Client: My target is ribonuclease P protein component 2 from a Candidatus Woesearchaeota archaeon: MRRETEEGKFSMKKIMPSLREKNRYIAYTIKTSKALNEKNAKKAMYDEIVRKLGELEAAKASLLILDDFKEGKGIIKVNNKYKDKVISALMLINELEGSNVNIETQGVSGTIKKLRRKFTN

My starting binder is this nanobody: QVQLQESGGGLVQAGGSLRLSCAVSGISVGESTMYWYRQAPGKQRELVAIIYGQVFTAYADSAKGRFTISRDNTKNTVYLQMDNLKPEDTAVYYCNADFDDDPYWGQGTQVTVSS

In silico complex, binder last:
Amino acid sequence: MRRETEEGKFSMKKIMPSLREKNRYIAYTIKTSKALNEKNAKKAMYDEIVRKLGELEAAKASLLILDDFKEGKGIIKVNNKYKDKVISALMLINELEGSNVNIETQGVSGTIKKLRRKFTN
Amino acid sequence: QVQLQESGGGLVQAGGSLRLSCAVSGISVGESTMYWYRQAPGKQRELVAIIYGQVFTAYADSAKGRFTISRDNTKNTVYLQMDNLKPEDTAVYYCNADFDDDPYWGQGTQVTVSS
């Protein structure tokens, strides 16, 4: 898979302090009346979060939308300092792929295992 | 049981290229912060490159423009493409993962760049 050449590159000095922070995992639900394509919805959601935060802040947040996406529910990995900013960004998203949406935060965990069991069980 | 195995090192003349691989089992490279470090004899280990989050990368100044970190999530493998190699790049290169705030290390692969 080809990497984007200039997008996503950052100064090590600027991002290293953020990488030392503990990670948090946000469980979210996308509420919408229309079915969403999983891959397109995740990409659209990533792009909307980055639009609201900016590329540098997204990199400092270690933003990652995990592949655990089922029936509009999923998990986002972020560092602890940026957890609330990402939750706020999710609350501001009102449209994905041309459909009206409401994205609700269902919970936050310090471990991915705890949230992942809910999705696999 | 998490395992990281580096490969692709070797002897190369200055100006040449090598591609290092880090095959990972037990954790997902796509869900981890993945690092390449290197350590020359008698020197402290230094960070070379990072790949993490959705699409983010960063490089040490000594590596910028010459080295490229990448990953293939379907093969659960991280790569370090090293171009225009210099004798100063001679070191053991280590793959390092941080998954769920736990660190994991490979055994290293030797890179030797001759004049």

How does it sit?

Consultant: Every structure and binding verdict here comes from computation rather than experiment. Numbering runs sequentially along each chain, with no antibody scheme.

CDR2 supplies most of the interface. The binder's Ile50, Tyr52, Phe56 and Ala58, with framework Leu47, cover a largely hydrophobic surface including the target's Phe10, Met12, Ile15, Leu19 and Ala59. Binder Gln54 and Thr57 pair backbone to backbone with the target. Glu31 in CDR1 and Asp100 and Asp101 in CDR3 add polar contacts. Each mutant is built on and compared with the incumbent, the best design so far.

Client: Binder Tyr59 rests against target Lys9. Is the Y59E mutant worse at binding than the incumbent?

Consultant: Yes, it is predicted to be far worse. The nanobody adopts another pose, with Glu59 just grazing target Met91. The ring may help hold this design in place.

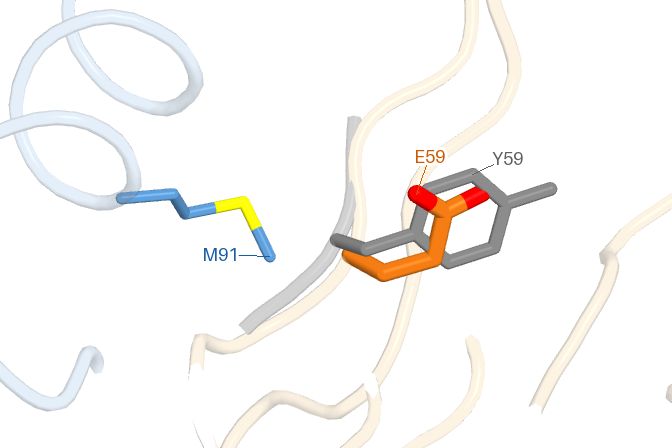
Y59E near target Met91, with the old binder laid onto the new pose; the old side chain is gray, the new one orange and target residues blue. These views use one predicted model apiece and draw its polar contacts as dashes; some don't hold up in repeat predictions, and the text doesn't count them.

Client: Binder Glu31 forms a salt bridge with target Arg116 and a backbone hydrogen bond to Lys77, but lies near the like-charged Asp68. Binder Ile51 has no steady contact. What does E31Y+I51Q do to affinity?

Consultant: It sharply reduces predicted affinity, and no reliable pose emerges. Losing the salt bridge or disturbing CDR2 could be responsible, but the two mutations cannot be separated.

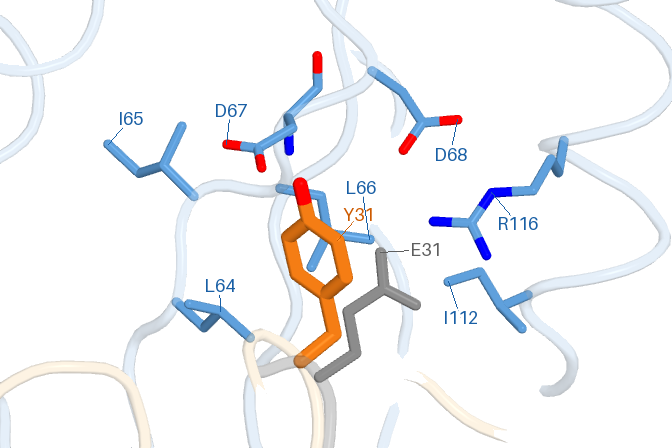
E31Y laid onto the earlier pose, near target Leu66, Asp68 and Arg116.

Client: Binder Phe56 nestles among target Phe10, Ala58, Ala59 and Leu63, while Ile51 stays off the interface. After I51V+F56S, does binding go down?

Consultant: Yes, modelled binding goes down. The pose changes, and neither new residue keeps hold of the target. The missing ring is the likelier cause, though it is not isolated here.

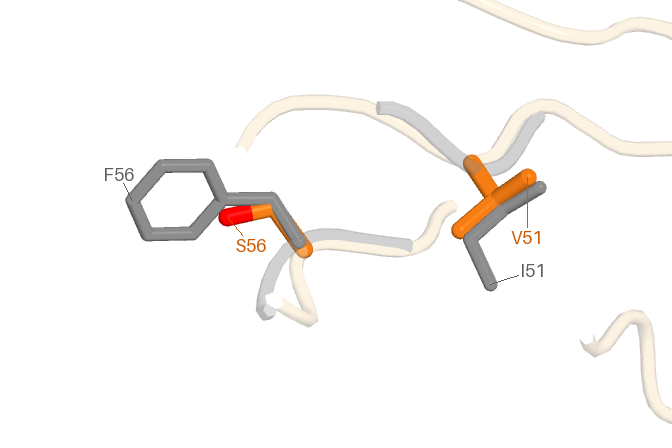
I51V+F56S, with the old binder laid onto the new pose and no target residue close enough to draw.

Client: Binder Gln54 touches target Tyr46 and hydrogen-bonds to the backbones of Leu63 and Ile65. Is Q54M a worse binder than the incumbent?

Consultant: No, it is predicted to be about equivalent. Methionine keeps the Leu63 backbone bond and lies against target Tyr46, Leu64 and Ile65. Extra packing plausibly offsets the lost Ile65 bond. The incumbent stays.

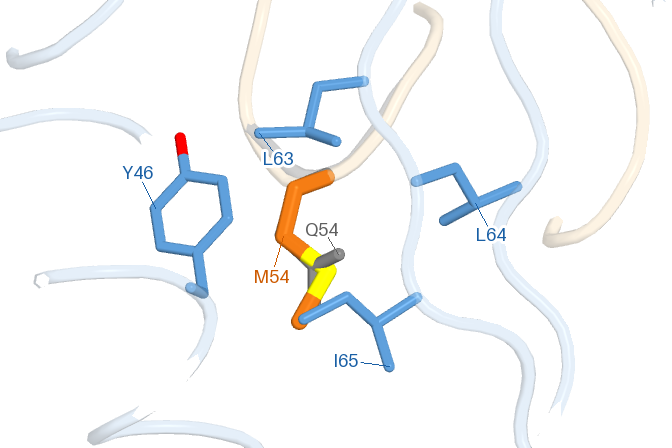
Q54M beside target Tyr46, Leu63, Leu64 and Ile65.

Client: What does F56N+P103Q do to affinity? It replaces the ring beside target Phe10 and a CDR3 proline.

Consultant: It leaves computed affinity about level, so it is not kept. The nanobody sits differently, with Asn56 disengaged and Gln103 brushing target Val108. Those contacts do not explain why it holds up.

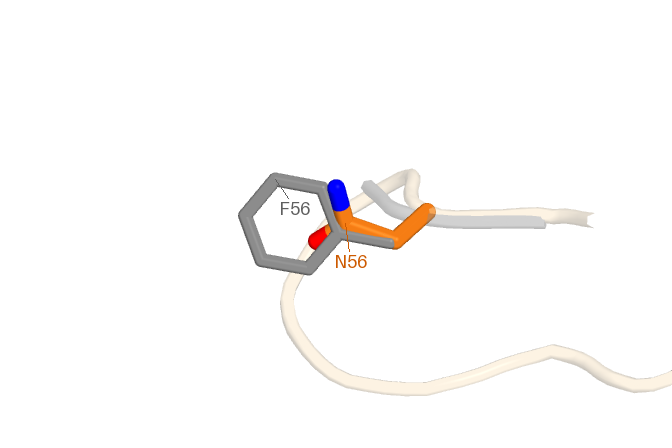
F56N, with the old binder laid onto the new pose and no target residue close enough to draw.

Client: Binder Ile51 makes no lasting target contact. After I51L alone, does binding drop?

Consultant: No, it is expected to stay level. Leucine also stays off the target, and binder Ala58 loses its contact with target Ile15 at no evident cost. The starting design remains the incumbent.

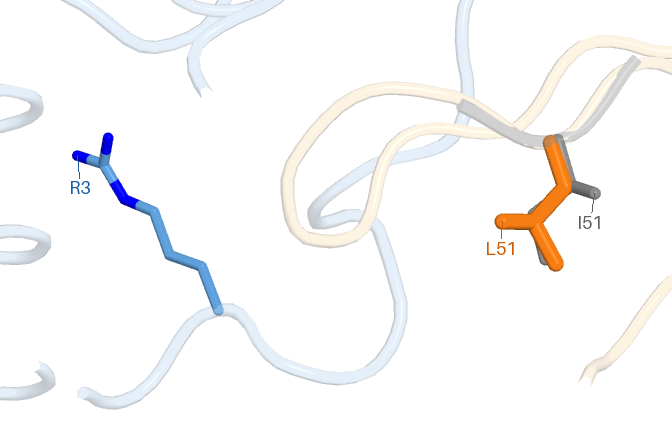
I51L with target Arg3.

Client: Binder Asp100 hydrogen-bonds to target Tyr25 and touches Thr111. Is D100W worse at binding?

Consultant: Yes, the prediction is worse. In a different pose, Trp100 leans on target Lys22 and makes a backbone hydrogen bond to Arg24. The original site probably suits a small polar group better than a bulky ring.

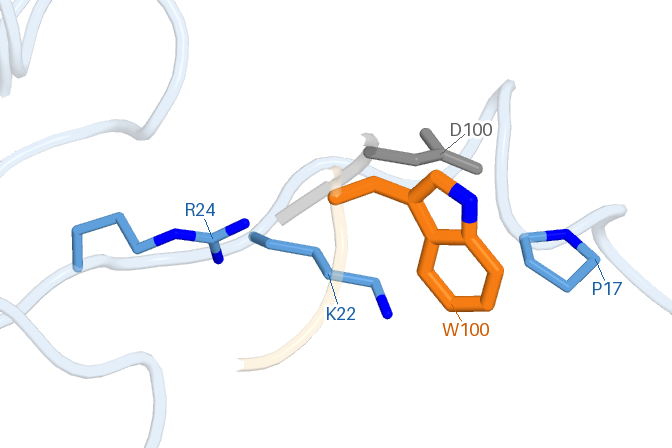
D100W near target Pro17, Lys22 and Arg24, with the old binder laid onto the new pose.

Client: Binder Asp101 lies against target Lys22 and hydrogen-bonds to Asn23. What does D101Q do to affinity?

Consultant: It raises predicted affinity, making this the incumbent. Gln101 only skims target Leu19, Arg20 and Glu21, but binder Asp100 gains a hydrogen bond to target Asn23, packing against Tyr25 and a salt bridge with Lys77. Removing one of two adjacent negative charges may let the other settle better.

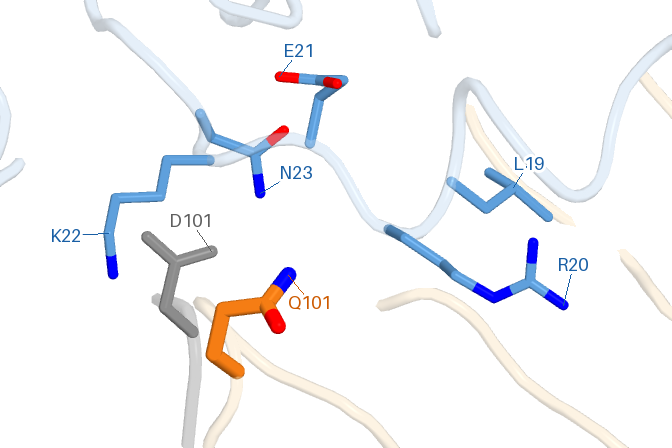
D101Q beside target Leu19 through Asn23.

Client: Binder Phe56 covers the patch around target Phe10 and Leu63. After F56G, does binding go down?

Consultant: Yes, modelled binding falls steeply. Glycine makes no steady contact and the pose shifts. Binder Tyr52 loses its hydrogen bond to target Ala59, and binder Thr57 its bond to target Gly8, suggesting that the ring also steadies its neighbours.

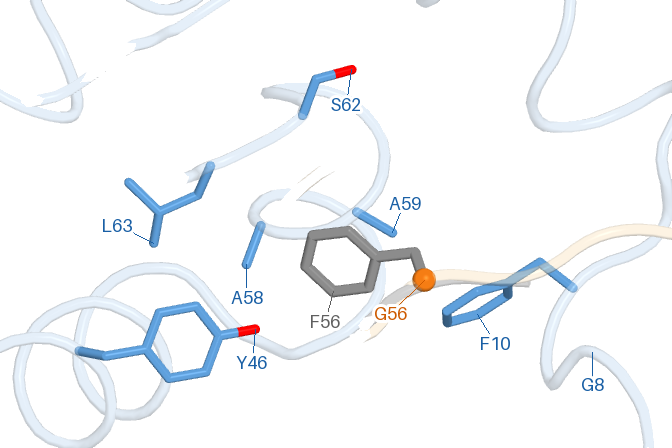
F56G among target Phe10, Ala58, Ala59 and Leu63.

Client: Binder Val55 only brushes target Glu7, Gly8 and Tyr46. Is V55Q worse than the incumbent?

Consultant: No, predicted binding is equivalent, and valine stays. Gln55 remains at the margin, which may explain the tolerance. Binder Gln101 gains a hydrogen bond to the backbone of target Glu21, without clear benefit.

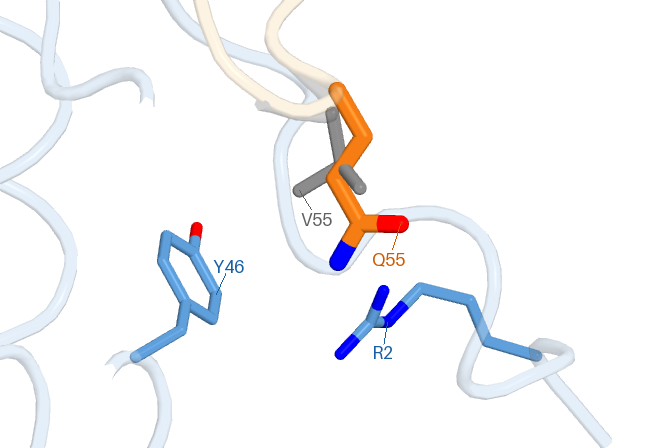
V55Q with target Arg2 and Tyr46.

Client: What does F56N alone do to affinity, replacing the ring that meets target Phe10, Ala58, Ala59 and Leu63?

Consultant: It reduces computed affinity. Asn56 retains only Ala59, and binder Thr57 loses its backbone bonds to target Gly8 and Phe10. A small amide seems a poor fit here. The earlier level result involved a different CDR3 and another pose.

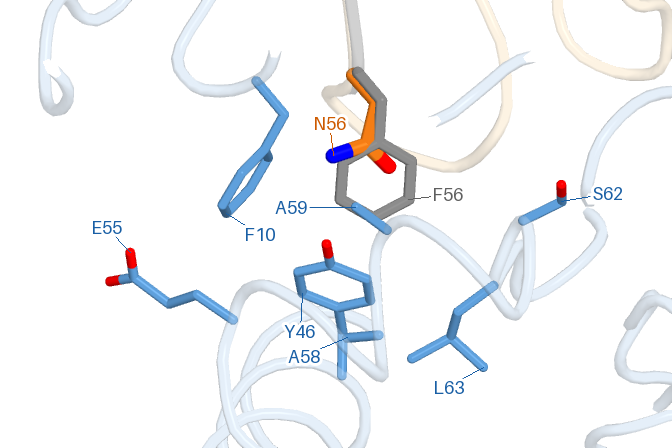
F56N near target Phe10, Ala59 and Leu63.

Client: Binder Tyr52 contacts target Ile15, Leu19, Ala59 and Ser62 and hydrogen-bonds to the Ala59 backbone, next to the Phe56 patch. After Y52I+F56L, does binding fall?

Consultant: Yes, predicted binding falls greatly, with no dependable pose. Both replacements are hydrophobic, so ring shape or the tyrosine's hydrogen bond may matter, though blame cannot be divided.

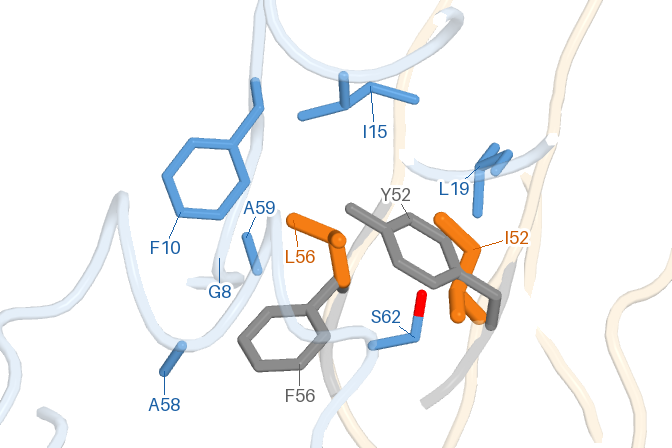
Y52I+F56L laid onto the earlier pose, near target Phe10, Ile15, Leu19 and Ala59.

Client: Binder Val55 lightly touches target Glu7, Gly8 and Tyr46, and binder Tyr59 rests on target Lys9. Is V55N+Y59E worse at binding?

Consultant: No, it is predicted to be better, and both mutations join D101Q. Asn55 grazes target Gly8, while Glu59 grazes Lys9, Phe10 and Met12. Attraction to Lys9 might help, but such faint contacts explain little. Y59E alone fares very badly in the starting design, so its effect apparently depends on V55N, D101Q or both.

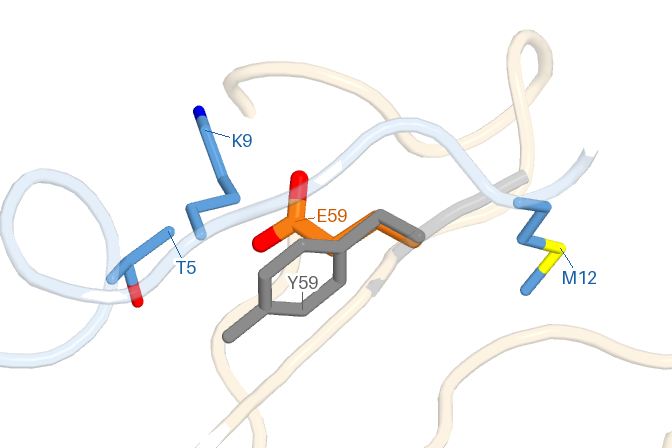
Y59E with target Thr5, Lys9 and Met12.

Client: Binder Gly53 skims target Ser62, Leu63 and Leu64, and the Phe56 patch now includes Ser62. What does G53K+F56P do to affinity?

Consultant: It greatly reduces expected affinity, leaving the pose uncertain. Lysine may crowd the turn, while proline removes the ring and constrains the backbone. Either could be responsible.

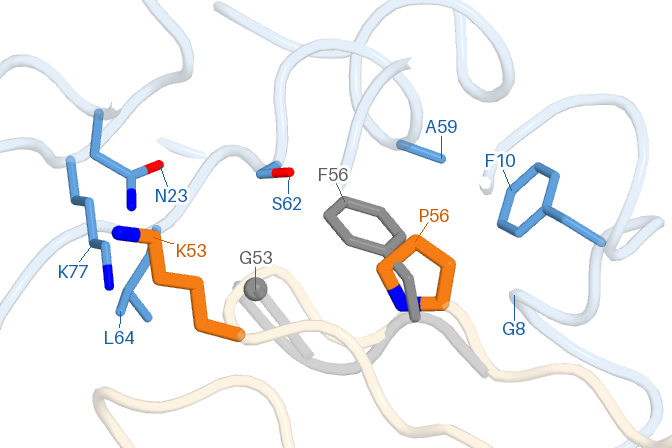
G53K+F56P laid onto the earlier pose, near target Phe10, Ser62, Leu64 and Lys77.

Client: Binder Gln101 now hydrogen-bonds to the backbone of target Arg20. After Q101D, does binding go down?

Consultant: Yes, modelled binding drops a long way. The pose changes, leaving Asp101 in marginal contact with target Ser109 and Thr111. This reversal supports the idea that a neutral residue works better beside binder Asp100.

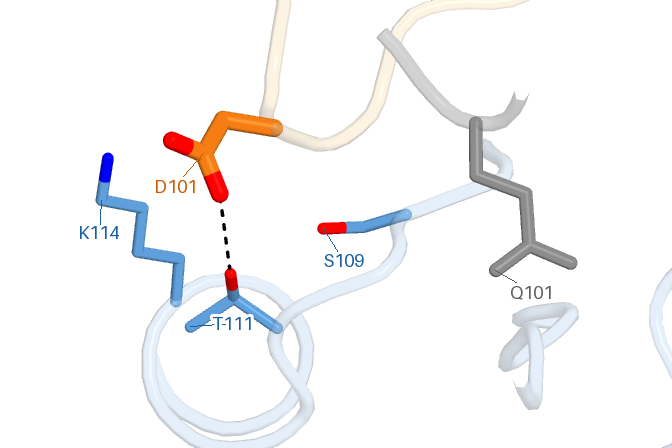
Q101D near target Ser109, Thr111 and Lys114, with the old binder laid onto the new pose.

Client: Binder Phe56 touches target Phe10, Ala58, Ala59, Ser62 and Leu63. Is F56L alone worse than the incumbent?

Consultant: Yes, predicted binding is far worse. Leucine reaches target Gly8, Phe10 and Ala59 but misses the rest, and binder Asp100 loses its links to target Asn23 and Lys77. Hydrophobicity without the ring's reach appears insufficient.

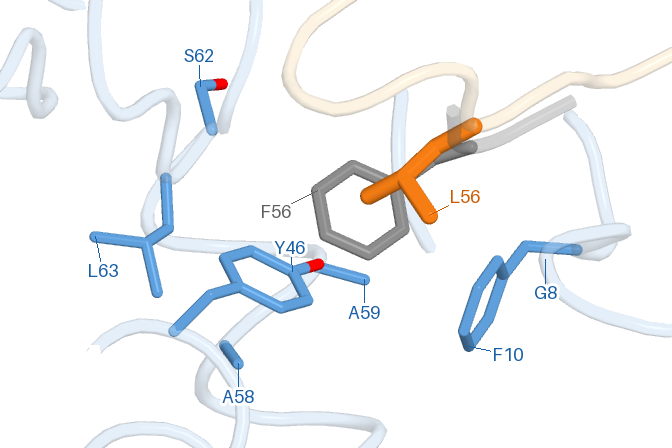
F56L among target Gly8, Phe10, Ala59 and Leu63.

Client: Binder Gly30 just reaches target Leu64. What does G30F do to affinity?

Consultant: It raises predicted affinity and is kept. Phe30 settles against Leu64, probably covering hydrophobic surface that glycine leaves exposed. Binder Glu59 gains packing against target Lys9, while binder Glu31 loses its contact with target Leu66.

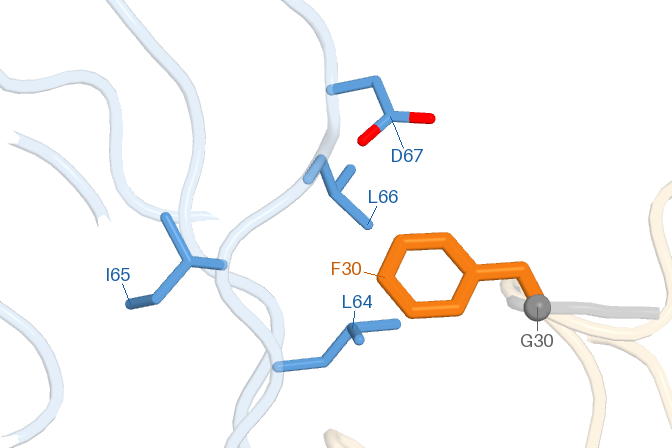
G30F beside target Leu64 through Asp67.

Client: Which design is best overall?

Consultant: G30F+V55N+Y59E+D101Q is predicted to bind far better than the start. Its interface is confidently modelled and includes a salt bridge from binder Glu59 to target Lys9. Its sequence is: QVQLQESGGGLVQAGGSLRLSCAVSGISVFESTMYWYRQAPGKQRELVAIIYGQNFTAEADSAKGRFTISRDNTKNTVYLQMDNLKPEDTAVYYCNADFDQDPYWGQGTQVTVSS

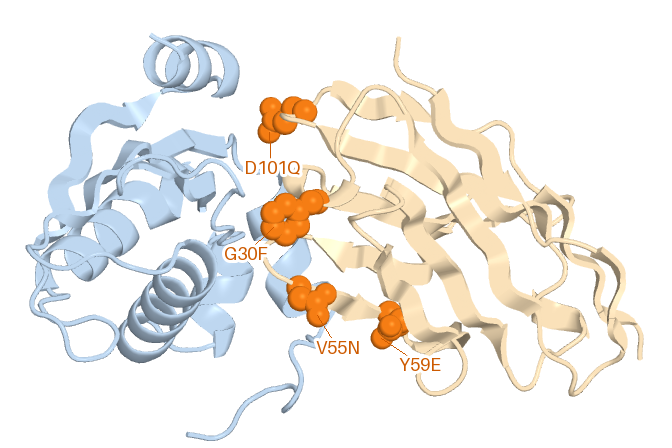
The final complex, with the target pale blue, the binder pale orange and side chains that differ from the start as orange spheres.

Client: What does this target want from a binder?

Consultant: The predictions favor an aromatic CDR2 core, Tyr52 and Phe56, supported by hydrophobic Leu47, Ile50 and Ala58 and by backbone pairing through Gln54 and Thr57. Around it, they favor a hydrophobic ring at binder position 30 against target Leu64, and a small acidic residue at 100 beside neutral glutamine at 101. Binder Glu31 and Glu59 pair with target Arg116 and Lys9, although Glu59 succeeds only in designs also carrying Asn55 and Gln101.

Binder positions 51, 54 and 55 allow some variation. The predictions argue against tryptophan at 100, a second aspartate at 101 and especially giving up the ring at 56, where every single mutation tried weakens modelled binding.